# Nanobody variants against an immunoglobulin domain-containing protein from Butyricimonas

Target, an immunoglobulin domain-containing protein from Butyricimonas (possibly one domain of it): MKKRIVFIFALFLGLTGFGGEGRVMEQSHINFHERVSALGEVLRIVKGLPEKIMVDEGQDVRFSATVSSSDYSVKWFKNGDEIVNGDRFFLSRNGNTATLLIKKVVPEDAGEYSVQFINKEGPIVSKTSLFVVLPE

Starting nanobody (VHH), the first parent: EVQLVESGGGLVQPGGSLRLSCAASGRNIYSYSLGWFRQAPGQEREFVALIKWSGGDTDYSDSAKGRFTISRDNAKNTVYLQMNSLKPEDTGVYFCAAFAGNGHVIGYWGQGTQVTVSS

Structure prediction before any mutation:
Amino acid sequence: MKKRIVFIFALFLGLTGFGGEGRVMEQSHINFHERVSALGEVLRIVKGLPEKIMVDEGQDVRFSATVSSSDYSVKWFKNGDEIVNGDRFFLSRNGNTATLLIKKVVPEDAGEYSVQFINKEGPIVSKTSLFVVLPE
Amino acid sequence: EVQLVESGGGLVQPGGSLRLSCAASGRNIYSYSLGWFRQAPGQEREFVALIKWSGGDTDYSDSAKGRFTISRDNAKNTVYLQMNSLKPEDTGVYFCAAFAGNGHVIGYWGQGTQVTVSS
């Protein structure tokens, strides 16, 4: 769905004298920037999850994904079920980067993982598959 | 106890083809999907392809789609990886793997076979 950008010439206050075309263009350019910023840009994945990742049983695994803005909420999912903080699952974020750490991986942790970043413009998702390697 | 033996690696020019084989033996081998990972020097092993023993469903990495084909010969308990349009970035050691559980648990590995794509 295309995001609507509404220019409101009401932000064009305090114009003086004549020079309207040039000032209108300058003001419209500034207002366009402000309106785009105020509506928020659609988030972009700057660094996504790897397509597949592999970890030995008993080791830790860290999933990190980075988006183009720090103005988001984030949810993590395993096989479609939302992950919450727990004894072995730790969710954190630092600026534009969200991280899921799984401590002491067990075979039951294997599966499909995703991170959903959400802002006013809607969600964006990055996905990965976690493979767990049993000891020989 | 599953044993996996790879063969068919070698040196090939860019644009060439190779066919890898993975012969499986041992108890309950039909409980596993078989597939391939590869590892370039200094890199982690990465998934290439798998085929379920039952039903024949396949999965491919993005880099393998359209160029590689995984298939099986049930009479020989062997899985093949036909690699076409090979590129230098396909260079690495190719490992056969046995997948259990929901298809994301790896229980057994082969010893690997070297594939080198270079002019």
């Amino acid at each position: 769905m295309k995001k609507r950008i509404v220019f409101i010439f009401a932000l064009f206050l305090g114009l003086t004298g004549f020079g309207g075309e040039g000032r209108v263009m300058e003001q419209s350019h500034i207002n366009f920037h402000e309106r785009v910023s105020a509506l928020g840009e659609v988030l972009r994945i700057v660094k996504g999850l790897p397509e597949k990742i592999m970890v030995d049983e008993g080791q830790d695994v860290r999933f990190s994904a980075t988006v183009s803005s720090s103005d988001y909420s984030v949810k993590w999912f395993k096989n479609g079920d939302e992950i919450v903080n727990g004894d072995r699952f730790f969710l954190s974020r630092n600026g534009n980067t969200a991280t899921l750490l799984i401590k002491k991986v067990v075979p039951e942790d294997a599966g499909e993982y995703s991170v959903q970043f959400i802002n006013k413009e809607g969600p964006i998702v990055s996905k990965t598959s976690l493979f767990v390697v049993l000891p020989e | 106890e599953v044993q996996l033996v790879e063969s068919g690696g070698g040196l090939v020019q860019p644009g060439g083809s190779l066919r890898l084989s993975c012969a499986a033996s041992g108890r309950n081998i039909y409980s596993y999907s078989l597939g391939w990972f590869r590892q370039a020097p200094g890199q982690e092993r990465e998934f290439v392809a798998l085929i379920k023993w039952s039903g024949g469903d396949t999965d491919y990495s993005d880099s393998a789609k359209g160029r590689f084909t995984i298939s099986r010969d049930n009479a020989k308990n062997t899985v093949y990886l036909q690699m076409n349009s090979l590129k230098p970035e396909d260079t690495g050691v190719y490992f056969c793997a046995a997948f259990a559980g929901n298809g994301h648990v790896i229980g057994y590995w082969g010893q690997g076979t070297q594939v080198t794509v270079s002019s």

Every structure and every change in binding on this page was computed, not measured, so whether any of these designs really binds is unknown.

## CDR3 positions 103 and 107

The first variant carried p.Gly103Ser and p.Gly107Leu, both in CDR3. It was predicted to bind better than the parent and became the new parent. In the old pose, the two binder glycines only grazed the target, at Phe131 and Leu134 respectively. In the new one, Leu107 lay firmly against target Leu134, while Ser103 had no lasting contact. A larger hydrophobic side chain facing a target leucine probably helped, but the two mutations were never separated. Binder Leu50 also gained contact with target Phe131, and binder Ile106 with target Met54.

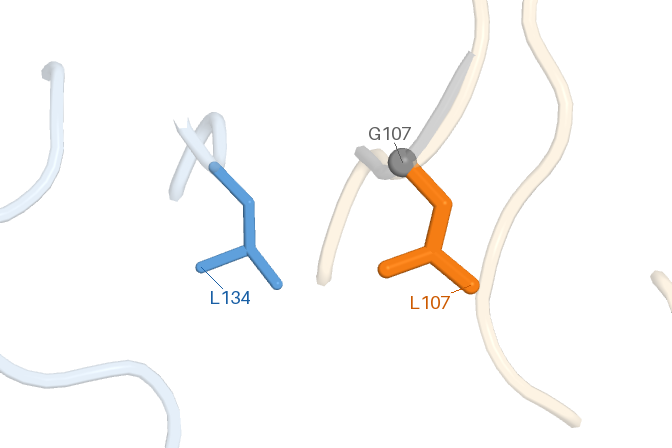
Close-up of p.Gly107Leu with target Leu134, the old binder laid onto the new pose; the old side chain is gray, the new one orange and the target blue. Dashes in these pictures mark polar contacts in a single prediction; the text goes by what most predictions agree on, which may be fewer bonds.

## CDR3 position 106 and its neighbors

The next variant had a single mutation, p.Ile106Ala. The modelled interface deteriorated badly, and the parent was kept. The parent's Ile106 sat against target Met54, Phe131 and Val133, and its backbone hydrogen-bonded with the backbones of target Val132 and Leu134. The variant's pose was too uncertain to read contacts from. Alanine is much smaller, so it probably left that hydrophobic surface poorly covered.

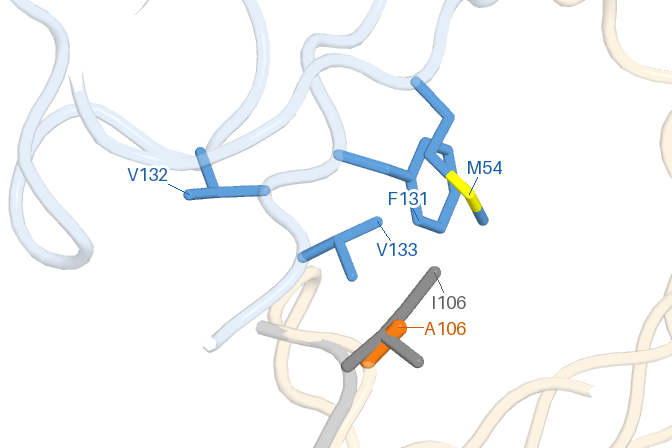
Close-up of p.Ile106Ala with target Met54, Phe131, Val132 and Val133.

Three CDR3 mutations came together in the following variant: p.Phe99Thr, p.Val105Thr and p.Ile106Phe. It was predicted to bind far worse, so the parent stayed. In the parent, Phe99 touched target Phe131, Val105 touched target Pro107 and Leu134, and Ile106 held the contacts described above. No reliable pose replaced them. Two of the changes put polar threonine where hydrophobic side chains had met hydrophobic target residues, which may have contributed, but the damage can't be assigned to any one mutation.

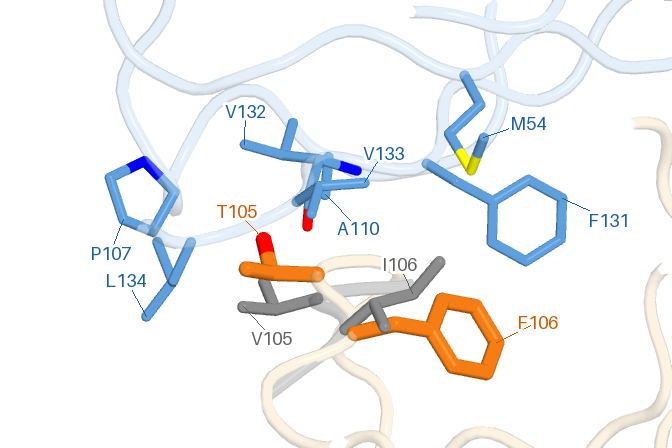
Close-up of p.Ile106Phe and p.Val105Thr, the variant laid onto the parent's pose, with target Met54, Pro107, Phe131, Val133 and Leu134 among the residues drawn.

p.Ile106Thr was then tried alone. This mutation was computed to be highly unfavorable and was not carried forward. The parent's isoleucine faced target Met54, Phe131 and Val133; the model could not place the threonine variant with confidence. Threonine is smaller than isoleucine and carries a polar hydroxyl, a likely poor match for such a hydrophobic patch.

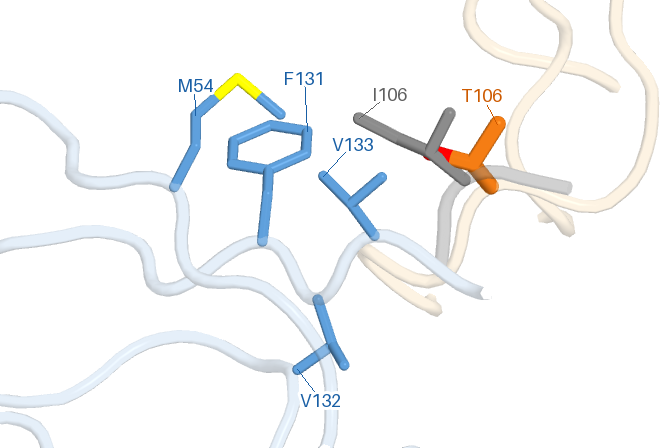
Close-up of p.Ile106Thr with target Met54, Phe131, Val132 and Val133.

Another single mutation at this position was p.Ile106Val. It was predicted to bind worse, though not drastically so, and the parent was retained. Here the contacts could be read. Val106 kept the backbone hydrogen bonds with target Val132 and Leu134 and still touched target Val133, but it lost target Met54 and Phe131. Valine is one carbon shorter than isoleucine, which probably explains the reduced reach.

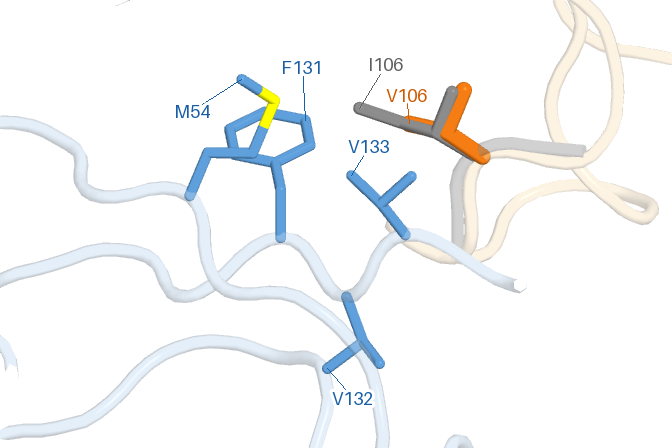
Close-up of p.Ile106Val with target Met54, Phe131, Val132 and Val133.

## CDR2 position 50 and CDR3 position 99

One variant paired p.Leu50Val in CDR2 with p.Phe99His in CDR3. The modelled interface deteriorated sharply, leaving the parent in place. Both original side chains had rested against target Phe131, and the variant gave no dependable pose to show what took their place. Histidine is more polar than phenylalanine and valine is smaller than leucine, so either could have weakened the hydrophobic contact; the result doesn't say which did.

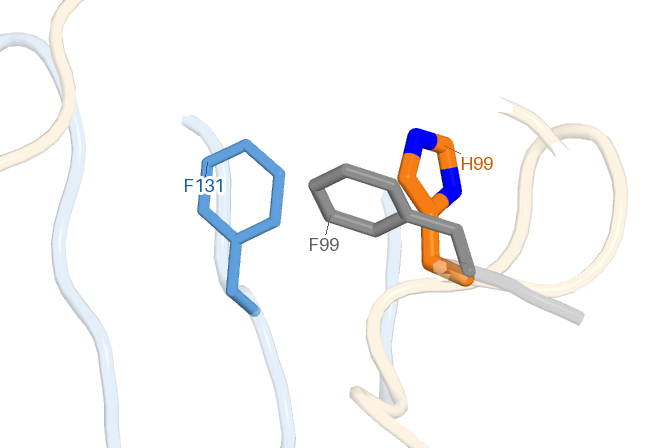
Close-up of p.Phe99His with target Phe131, the variant laid onto the parent's pose.

## CDR3 position 104

The next variant combined p.Asp59Tyr in CDR2 with p.His104Asn and p.Leu107Tyr in CDR3. It was predicted to bind far worse and was dropped. In the parent, Asp59 formed a salt bridge with target Lys52, His104 touched target Leu130 and Phe131 and shared backbone hydrogen bonding with target Val132, and Leu107 lay against target Leu134. The new pose was not trustworthy. Tyrosine cannot supply the negative charge of aspartate, one plausible loss among three untested separately.

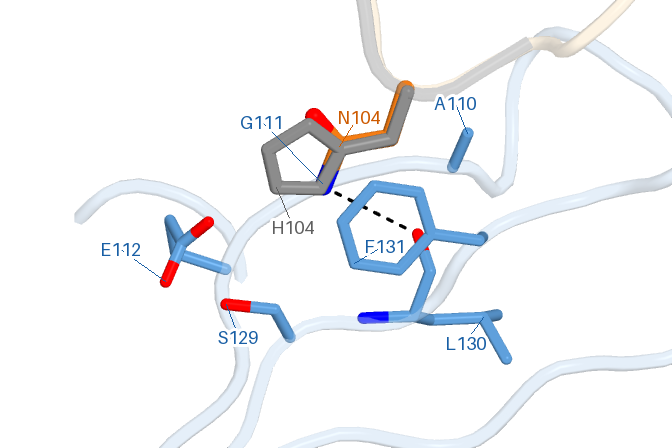
Close-up of p.His104Asn with target Ala110, Gly111, Glu112, Ser129, Leu130 and Phe131.

p.His104Ile followed as a single mutation. It was computed to be very unfavorable, and the parent remained. The histidine had contacted target Leu130 and Phe131, with a backbone hydrogen bond to target Val132. Isoleucine is hydrophobic, as those two target residues are, so polarity does not account for the result. With no confident placement for the variant, the contacts leave it unexplained.

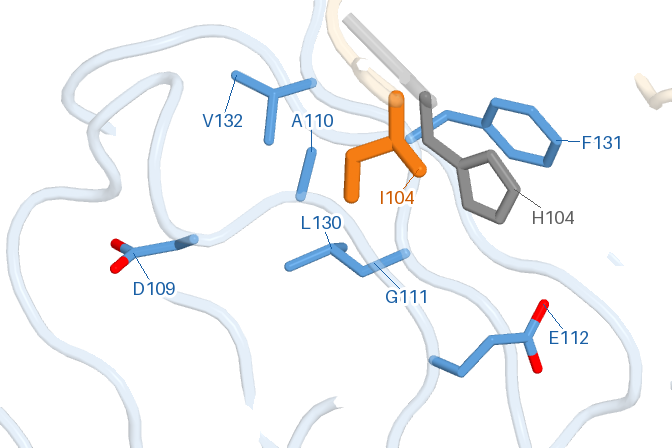
Close-up of p.His104Ile, the variant laid onto the parent's pose, with target Gly111, Glu112, Leu130, Phe131 and Val132 among the residues drawn.

At the same position, p.His104Leu was tested alone. The modelled interface improved greatly, and this variant became the new parent. Leu104 kept the contacts with target Leu130 and Phe131 and the backbone hydrogen bond with target Val132, and added target Gly111. An uncharged, flexible hydrophobic side chain probably suits this surface. Since isoleucine is also hydrophobic, the shape of the side chain seems to matter as well.

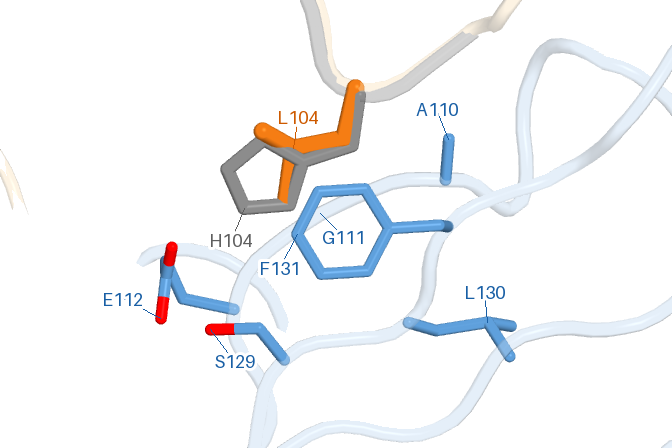
Close-up of p.His104Leu with target Ala110, Gly111, Glu112, Ser129, Leu130 and Phe131.

## CDR3 positions 99, 106 and 107 together

p.Phe99Glu and p.Ile106Tyr were introduced together. The variant was predicted to bind far worse, and the parent was kept. Phe99 had touched target Phe131; Ile106 had touched target Phe131 and Val133 while holding its backbone hydrogen bonds. None of this could be traced in the variant's uncertain pose. A negatively charged glutamate facing a target phenylalanine is a probable liability, though the tyrosine may share the blame.

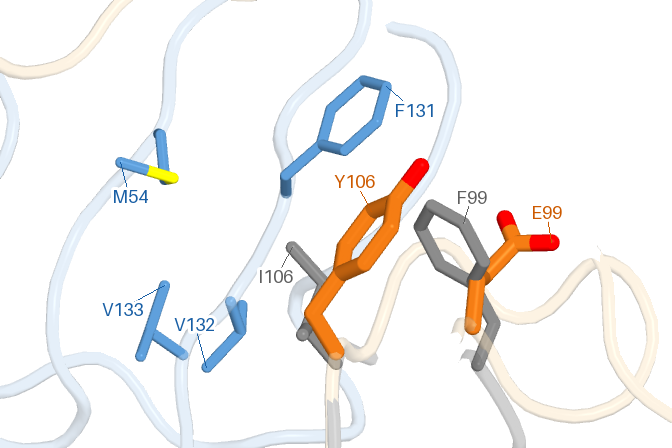
Close-up of p.Ile106Tyr and p.Phe99Glu with target Met54, Phe131, Val132 and Val133.

Another pair was p.Ile106Val with p.Leu107Val. This variant was predicted to bind about as well as the parent, which therefore stayed. Val106 lost target Phe131 but kept target Val133 and both backbone hydrogen bonds, and Val107 still rested against target Leu134. Both replacements are smaller yet hydrophobic, which may be why little changed. The contacts don't show whether one mutation offset the other.

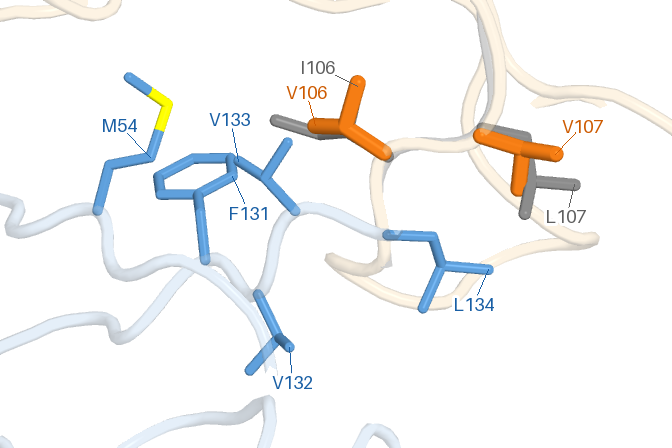
Close-up of p.Ile106Val and p.Leu107Val with target Met54, Phe131, Val132, Val133 and Leu134.

## CDR2 position 59

p.Asp59Asn was a single mutation in CDR2. It was predicted to bind worse, and the parent was retained. Asp59 had formed a salt bridge with target Lys52, whereas Asn59 had no lasting contact with the target. Asparagine is nearly the same size but uncharged, so the missing negative charge is the likely reason. Binder Leu50 also lost its contact with target Phe131.

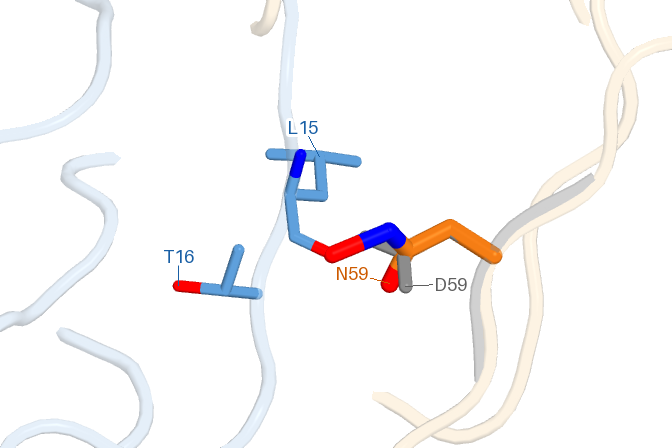
Close-up of p.Asp59Asn, the old binder laid onto the new pose, with target Leu15 and Thr16.

## CDR1 position 31 and CDR3 positions 99 and 100

Three mutations were combined next: p.Ser31Thr in CDR1, and p.Phe99Leu and p.Ala100Arg in CDR3. The modelled interface improved, and the variant became the new parent. Leu99 kept the contact with target Phe131 that Phe99 had made. Arg100 grazed target Pro107 and Leu134, where Ala100 had made no steady contact, and position 31 had none before or after. Binder Leu50 no longer touched target Phe131. These modest shifts don't clearly explain the gain, and no single mutation can be credited.

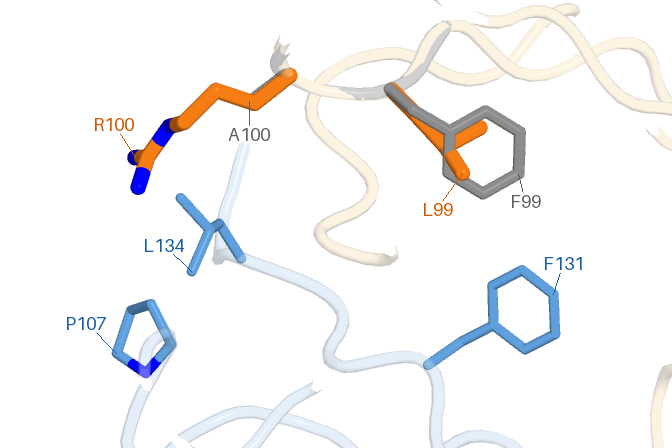
Close-up of p.Phe99Leu and p.Ala100Arg with target Pro107, Phe131 and Leu134.

## CDR2 position 59 with CDR3 position 100

p.Asp59Arg was paired with p.Arg100His. The combination was computed to be strongly unfavorable and was not kept. The parent's Asp59 made the salt bridge with target Lys52, and its Arg100 only brushed target Pro107 and Leu134. The variant's contacts could not be established. Arginine at 59 would set positive charge against positive charge, a likely source of repulsion, but the second mutation leaves some doubt.

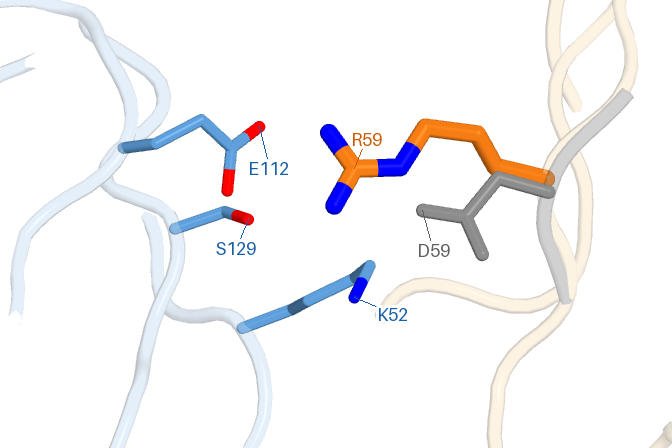
Close-up of p.Asp59Arg, the variant laid onto the parent's pose, with target Lys52, Glu112 and Ser129.

## The CDR3 core, positions 104 to 106

p.Ile106Lys was tested alone. It was predicted to bind far worse, so the parent stayed. Ile106 had covered target Phe131 and Val133 and kept backbone hydrogen bonds with target Val132 and Leu134; the lysine variant had no pose firm enough to compare. A charged side chain is probably costly to bury against hydrophobic residues.

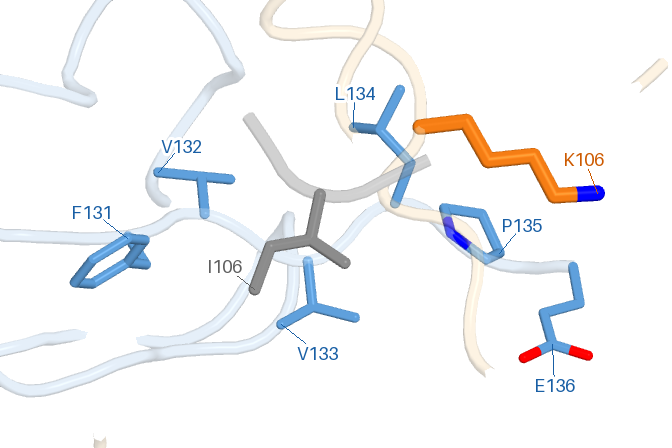
Close-up of p.Ile106Lys, the variant laid onto the parent's pose, with target Phe131, Val132, Val133, Leu134, Pro135 and Glu136.

p.Ile106Gly was also a single mutation. The modelled interface deteriorated severely, and the parent was kept. The same contacts with target Phe131 and Val133 were at stake, and again the variant could not be placed reliably. Glycine has no side chain to cover them, which is the simplest likely reason.

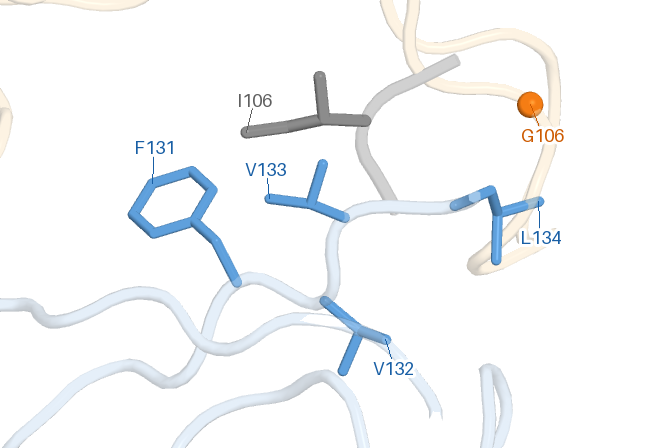
Close-up of p.Ile106Gly, the variant laid onto the parent's pose, with target Phe131, Val132, Val133 and Leu134.

p.Leu104Val and p.Val105Trp were made together. This variant was predicted to bind far worse and was set aside. Leu104 had touched target Gly111, Leu130 and Phe131, and Val105 had touched target Pro107 and Leu134. No clear pose emerged for the replacements. Tryptophan is far bulkier than valine and may not have fitted, but the change at 104 could equally be responsible.

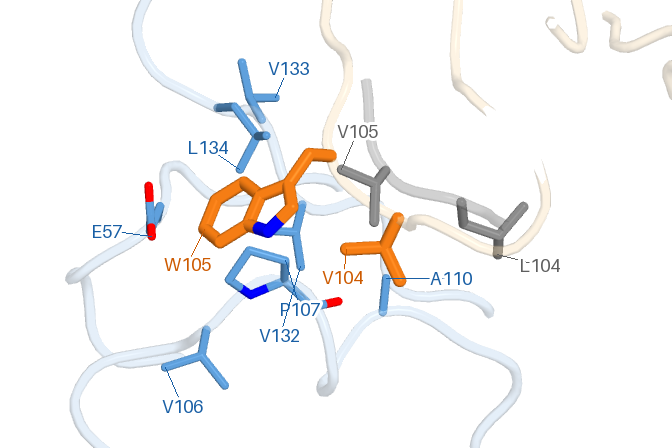
Close-up of p.Leu104Val and p.Val105Trp, the variant laid onto the parent's pose, with target Pro107, Ala110, Val132, Val133 and Leu134 among the residues drawn.

p.Leu104Gly was made alone. It was computed to be very unfavorable, and the parent was retained. Gly104 kept the backbone hydrogen bond with target Val132, but the contacts with target Gly111, Leu130 and Phe131 were gone. The backbone link was evidently not enough in the model; the leucine side chain probably supplied much of the predicted benefit.

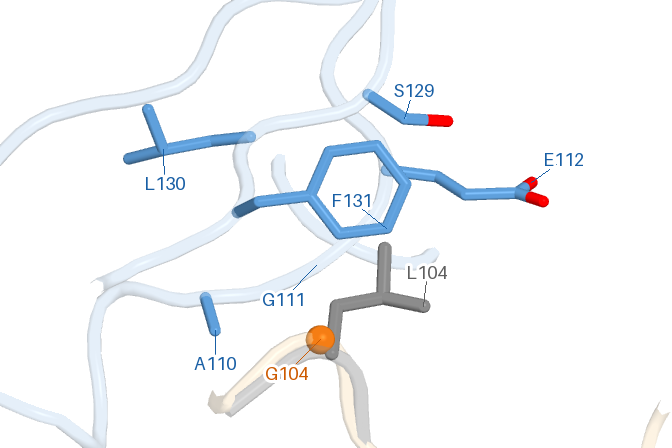
Close-up of p.Leu104Gly with target Ala110, Gly111, Glu112, Ser129, Leu130 and Phe131.

## The resulting design

The best design overall was the variant that introduced Thr31, Leu99 and Arg100, on top of the earlier Ser103, Leu104 and Leu107. It was predicted to bind far better than the starting nanobody, with a confidently modelled interface.

Final nanobody: EVQLVESGGGLVQPGGSLRLSCAASGRNIYTYSLGWFRQAPGQEREFVALIKWSGGDTDYSDSAKGRFTISRDNAKNTVYLQMNSLKPEDTGVYFCAALRGNSLVILYWGQGTQVTVSS

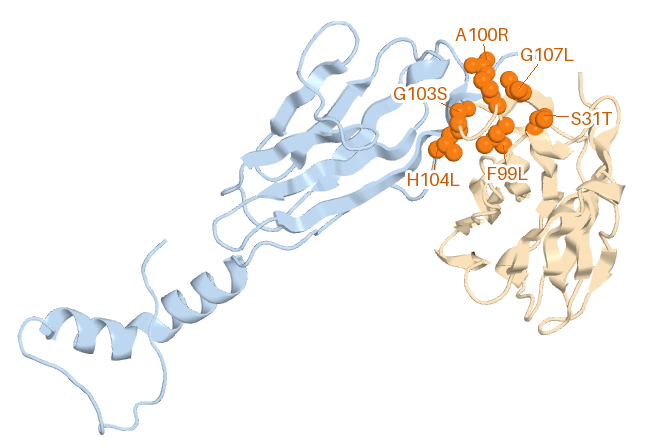
The whole final complex, with the target in pale blue, the binder in pale orange and the side chains that differ from the start as orange spheres.

## What this target wants from a binder

The predictions favor a hydrophobic CDR3 set against target residues Pro107, Gly111 and Leu130 to Leu134, with a negative charge in CDR2 near target Lys52.

Binder position 104 favored leucine. Histidine was weaker, and isoleucine and glycine were far worse on their own, so neither hydrophobicity nor the backbone hydrogen bond was sufficient. Asparagine and valine appeared only in failed combinations.

Position 106 favored isoleucine. Valine alone cost some predicted binding, although paired with Val107 in a later parent it was about neutral. Alanine, threonine, glycine and lysine each did great harm alone; phenylalanine and tyrosine failed only in company.

Position 99 accepted phenylalanine or leucine against target Phe131, while threonine, histidine and glutamate all occurred in failed combinations. Position 107 appears to suit leucine, or valine alongside Val106, against target Leu134. Valine at 105 is the safe choice, since threonine and tryptophan were tried only within variants that failed.

Position 59 favored aspartate: losing the charge was unfavorable by itself, and the variants with tyrosine or arginine there did much worse. Arg100 arrived with an improvement, but its own share is unknown.

The framework contacts made by binder Phe37, Arg45, Phe47, Asp62 and Trp109 were never varied, so keeping them is a cautious default, not a tested lesson.